# Substitutions in a nanobody against a MaoC-like protein

The target is a MaoC-like domain-containing protein from Chloroflexota. Its binding site combines a strand, several helical segments and adjoining loops.

Target sequence: MIHIPQIGDSLPEYFMEVTPESVYRYAEASGDYNPLHINEEFASSSQYGRTIAHGMLILGHLSDMLTTAFNENWINNGRLKIRFRSPVFIPNKVQTYGTVTKVAKNTGSILITCAVGCRDENNAEVLKGDAYITFG

Starting nanobody: QVKLQQSGGGLVQPGGSLRLSCAASESISNIYLMGWYRQAPGNQRELVATIFDSGIINYADSVKGRFTISRDNAKNTVYLQMNNLEPGDTAVYYCNLILFPTPNEAVLYWGQGTQVTVSS

All structures and outcomes here are predictions, untested by experiment. Numbering is sequential along each chain, without an antibody scheme.

Initially, the nanobody's CDR3 loop ran along target residues Arg79 to Phe84, CDR2 sat by target Ala29 and Ser30, and framework residues surrounded target Ile75.

## I56N and L108W

The I56N/L108W candidate was predicted to perform better than the starting design and became the current lead. In CDR2, Asn56 added hydrogen bonds to the backbone of target Glu28 and Ala29. In CDR3, Trp108 reached beyond target Trp74 to Met56, Leu59 and Ser63, while binder Phe100 lost touch with that methionine. Either substitution could explain the gain.

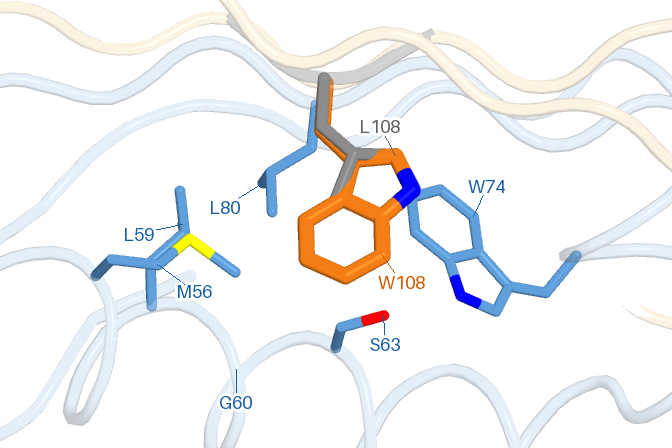
L108W, with the old side chain gray, the new one orange, and target residues including Leu59 and Trp74 blue. In every panel, a dashed line is a polar contact in that particular model; only those that persist from model to model count as bonds in the text.

## Y32W and P103S

Carrying Y32W and P103S, the binder was expected to attach far less firmly. Tyr32 in CDR1 had hydrogen-bonded to target Tyr26 and touched Met56, whereas Pro103 in CDR3 only grazed target Phe84. No reliable placement emerged to explain the loss.

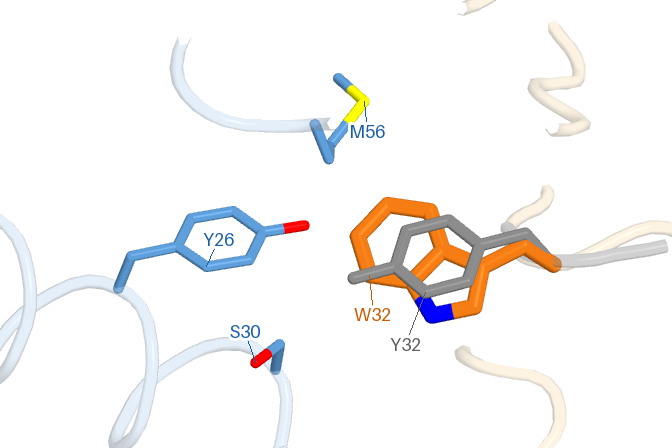
Y32W overlaid on the earlier pose, near target Tyr26, Ser30 and Met56.

## N56T and A106T

Introducing N56T and A106T produced a large predicted loss in binding. The nanobody shifted: its residue 56 lost steady contact, and CDR3 residue 106 left target Ile82 and Phe84 for Val103. Threonine's branching may fit poorly at either position.

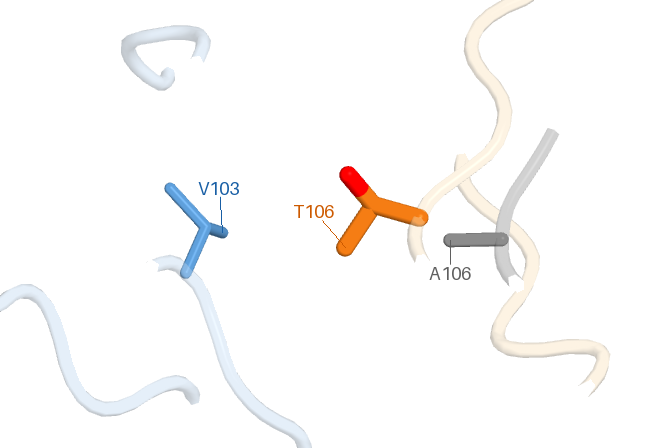
A106T by target Val103, with the old binder overlaid on the new pose.

## D53N and W108L

With D53N and W108L, the candidate was predicted to outperform the current lead, and replaced it. CDR2 residue 53 lost its charge but had no steady target contact either way. Restored Leu108 gave up tryptophan's wider reach, while binder Phe100 and Ala106 gained contact with target Met56. Binder Asn56 lost its bond to target Ala29. Neither substitution can be credited alone.

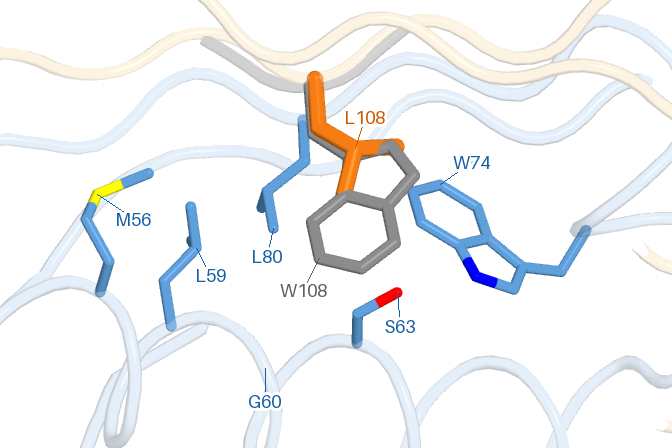
W108L among target Met56, Leu59, Trp74 and Leu80.

## N56Q and A106L

The N56Q/A106L candidate performed far worse in the predictions, with no dependable pose. Binder Ala106 had nestled against target Met56, Ile82 and Phe84, where leucine may lack room. The longer Gln56 might also disrupt the binder's hydrogen bond to target Glu28.

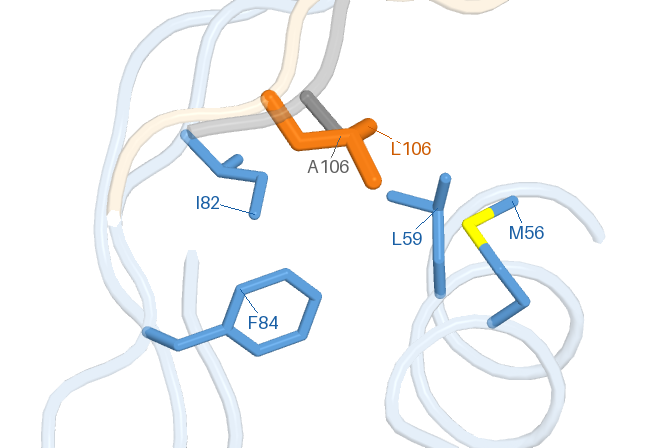
A106L beside target Met56, Ile82 and Phe84.

## Y32W and N58T

With Y32W and N58T, modelled attachment was far weaker. Binder Trp32 still bonded to target Tyr26 and touched more surface, but Thr58 in CDR2 lost asparagine's hydrogen bond to the backbone of target Ala29. The extra bulk or the shorter reach may have hurt.

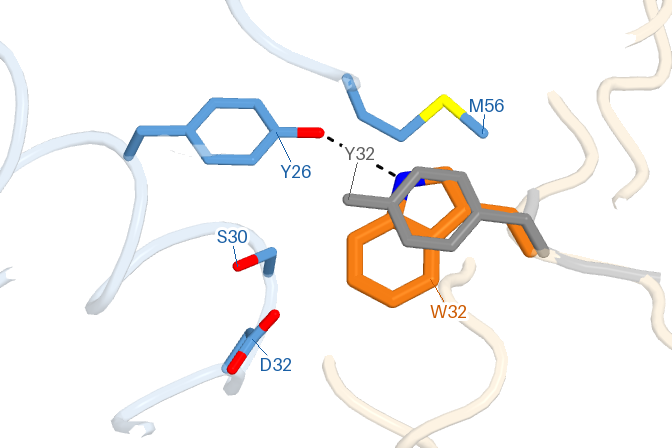
Y32W beside target Tyr26, Ser30, Asp32 and Met56.

## I57T

I57T produced a predicted loss in binding. This CDR2 position made no steady target contact before or after, but binder Ser54 lost touch with target Gly31. Isoleucine may help support the loop's shape.

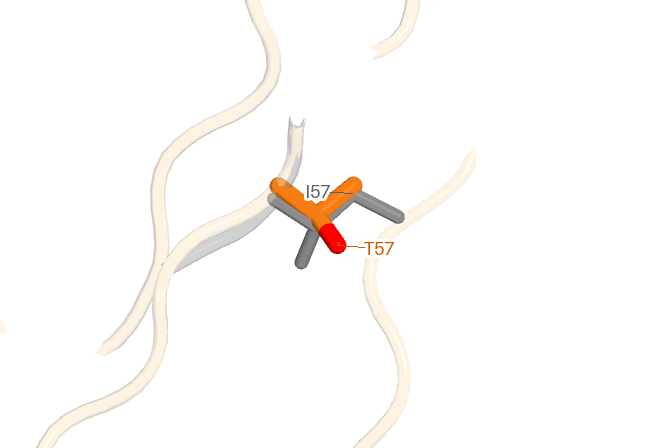
I57T, with no target residue close enough to draw.

## Y32E and L108Y

Against Y32E/L108Y, the current lead remained much the better predicted binder. The nanobody moved, with its Glu32 pairing with target Lys105 and its Tyr108 meeting target Pro5 and Gln6. These contacts apparently could not replace the original ones.

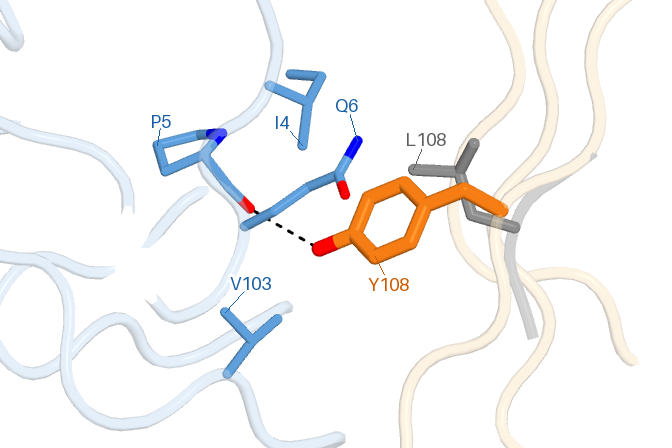
L108Y near target Pro5 and Gln6, with the old binder overlaid on the new pose.

## Y32E and I98L

The Y32E/I98L candidate was predicted to fare far worse, and its placement was uncertain. Binder Tyr32 and Ile98, in CDR3, had both rested against target Met56. A charge beside that nonpolar side chain could be costly, though leucine's different shape might contribute.

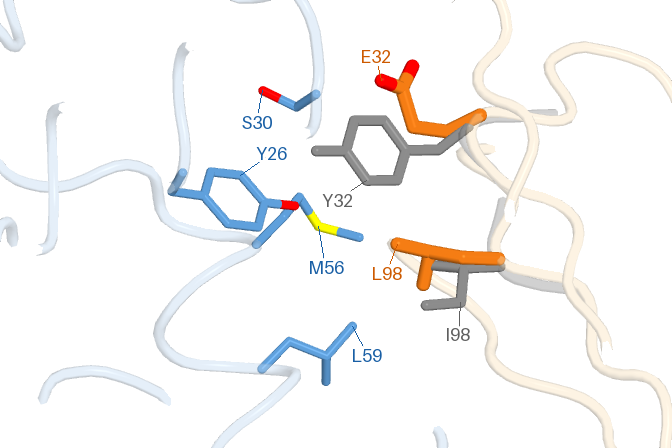
Y32E and I98L overlaid on the earlier pose, near target Tyr26, Met56 and Leu59.

## Y32E and A106I

Carrying Y32E and A106I, the binder was expected to hold far less firmly. No convincing arrangement emerged. Both original residues had touched target Met56, so added charge, crowding or both may have disturbed that patch.

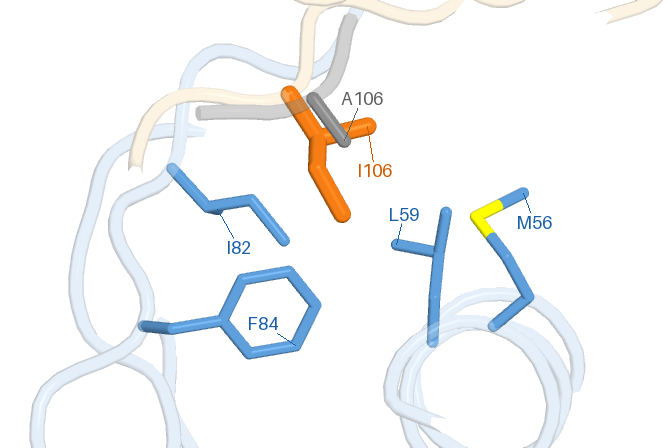
A106I beside target Met56, Ile82 and Phe84.

## S54N

Introduced alone, S54N reduced predicted binding. Asn54 in CDR2 kept the hydrogen bond to the backbone of target Ser30 but lost contact with Gly31, and other contacts shifted. A compact hydroxyl side chain may fit this spot better.

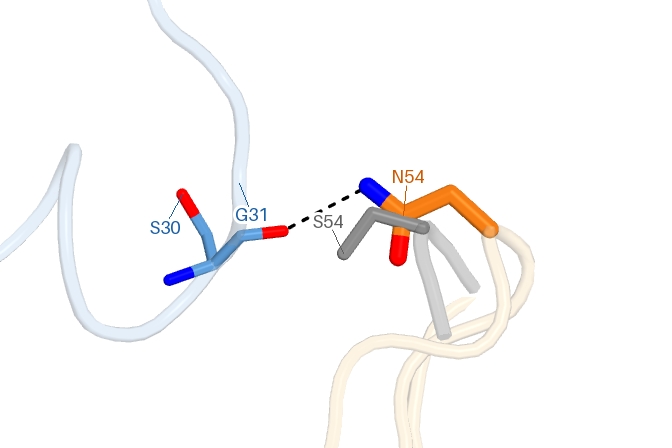
S54N beside target Ser30 and Gly31.

## A106E and L108E

A106E and L108E left the current lead far ahead in predicted binding. In an altered pose, binder Glu106 merely brushed target Tyr48, and binder Glu108 had no steady partner. Both backbone bonds to the target strand vanished, plausibly because burying charges on nonpolar surface is costly.

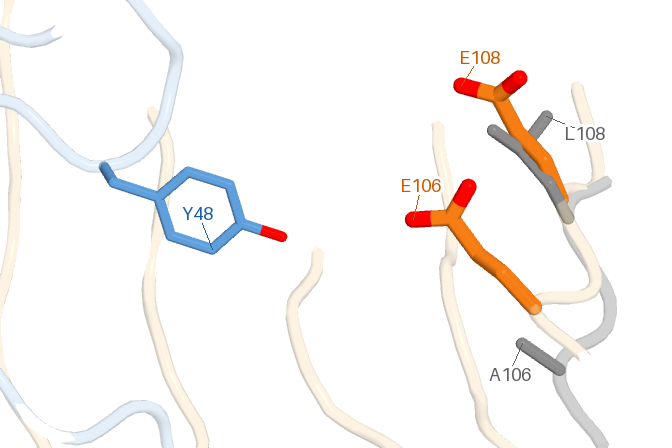
A106E and L108E with target Tyr48, the old binder overlaid on the new pose.

## N104Y and E105Y

The N104Y/E105Y candidate was computed to perform worse. Both CDR3 tyrosines lay against the target strand, and the backbone bond to Phe84 survived. However, binder Glu105's salt bridge to target Arg83 disappeared and binder Ala106 lost contacts, perhaps outweighing the added aromatic surface.

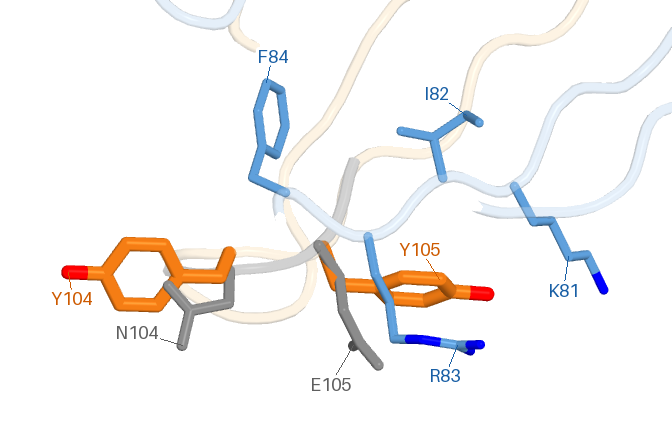
N104Y and E105Y along target Lys81 to Phe84.

## S54T and Y109E

With S54T and Y109E, the binder was expected to attach about as firmly, and the current lead stayed. Binder Thr54 preserved serine's contacts. Glu109 in CDR3 formed a salt bridge with target Arg79, while binder Gln1 lost its hydrogen bond to that arginine, possibly an even trade.

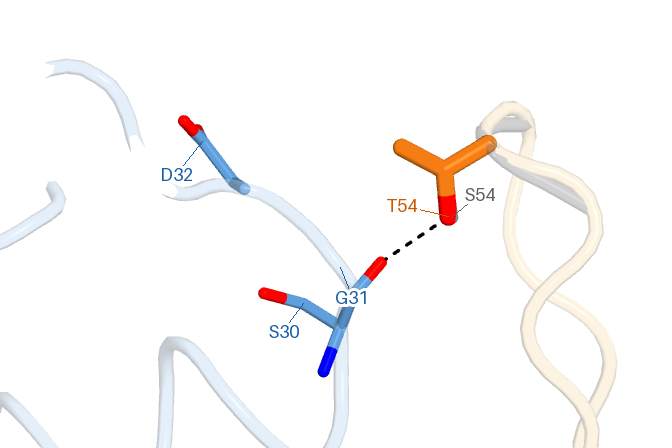
S54T beside target Ser30, Gly31 and Asp32.

## L108Y

L108Y alone produced a large predicted loss in binding. Binder Tyr108 kept the backbone bond to target Leu80 and reached Leu59 and Ser63, but lost Trp74. Leucine and the larger tryptophan had both touched that target residue, suggesting this contact matters more than size.

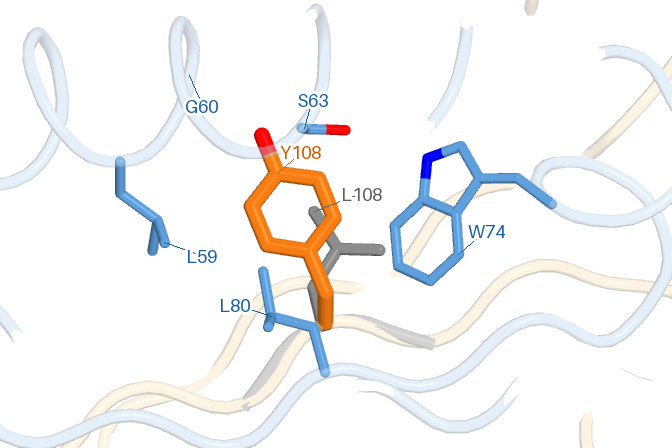
L108Y among target Leu59, Ser63, Trp74 and Leu80.

## Y32Q and N58Q

Y32Q and N58Q roughly matched the current lead in predicted binding and were not kept. The glutamines lost hydrogen bonds to target Tyr26 and Ala29 but still touched Met56 and Ala29. New contacts from binder Leu33, Phe52 and Asn56 may have compensated.

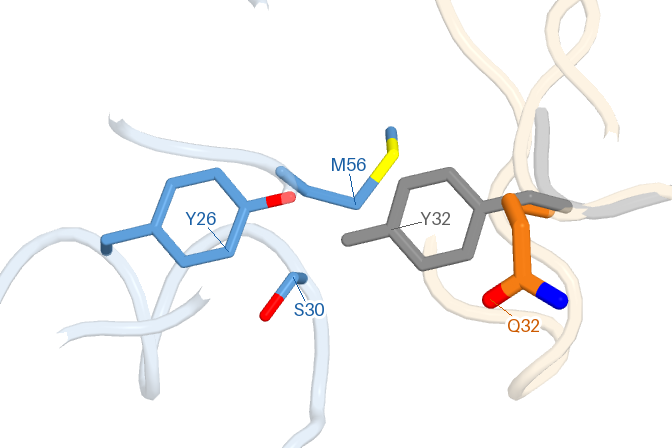
Y32Q beside target Tyr26, Ser30 and Met56.

## A106M and L108Q

The A106M/L108Q candidate was predicted to perform far worse and could not be placed reliably. Methionine may overfill the space beside target Ile82 and Phe84, while polar glutamine may suit target Trp74 poorly.

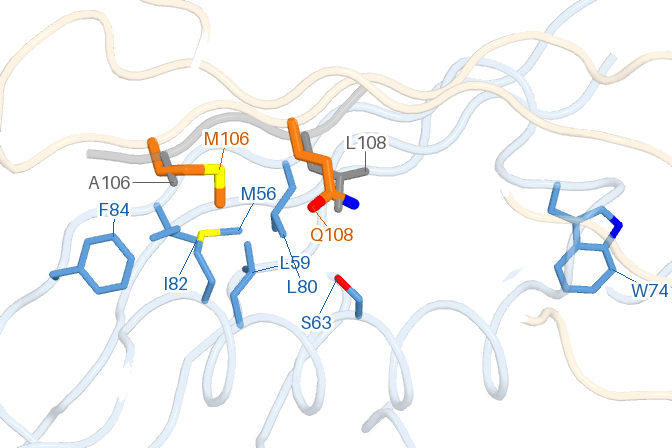
A106M and L108Q near target Trp74, Leu80, Ile82 and Phe84.

## F100Q

Carrying F100Q, the binder was expected to attach more firmly, and it became the current lead. Gln100 in CDR3 lay against target Met56 just as phenylalanine had, so the contacts do not explain the gain.

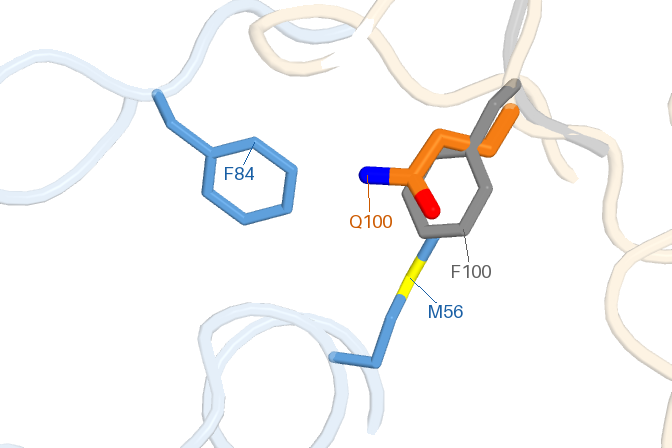
F100Q beside target Met56 and Phe84.

## The final design: D53N, I56N and F100Q

The best design carried these three substitutions. It was predicted to bind far better than the start, with a confidently modelled interface.

Final sequence: QVKLQQSGGGLVQPGGSLRLSCAASESISNIYLMGWYRQAPGNQRELVATIFNSGNINYADSVKGRFTISRDNAKNTVYLQMNNLEPGDTAVYYCNLILQPTPNEAVLYWGQGTQVTVSS

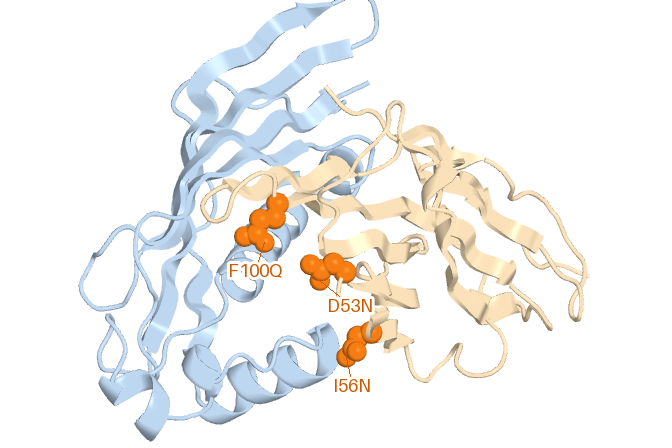
The final complex, with the target pale blue, the binder pale orange and the substituted side chains as orange spheres.

## What this target wants

The predictions favor a CDR3 that pairs with the target strand through the backbones of binder residues 104, 106 and 108. They favor small Ala106, nonpolar Leu108 against target Trp74, and acidic Glu105 opposite target Arg83. Around target Met56, the best binder used Ile98, Gln100 and Tyr32, though Gln32 was tolerated alongside Gln58.

In CDR2, the predictions favor polar side chains that reach the target backbone: serine or threonine at 54 and asparagine at 56 and 58, with Ile57 retained between them. Framework Gln39, Arg45, Tyr94 and Trp110 also formed the interface, but were never varied.

The clearest substitutions to avoid are L108Y, I57T and S54N, each unfavorable alone. Larger residues at binder position 106, and glutamate or tryptophan at 32, always accompanied large predicted losses, although they were only tried with a second substitution.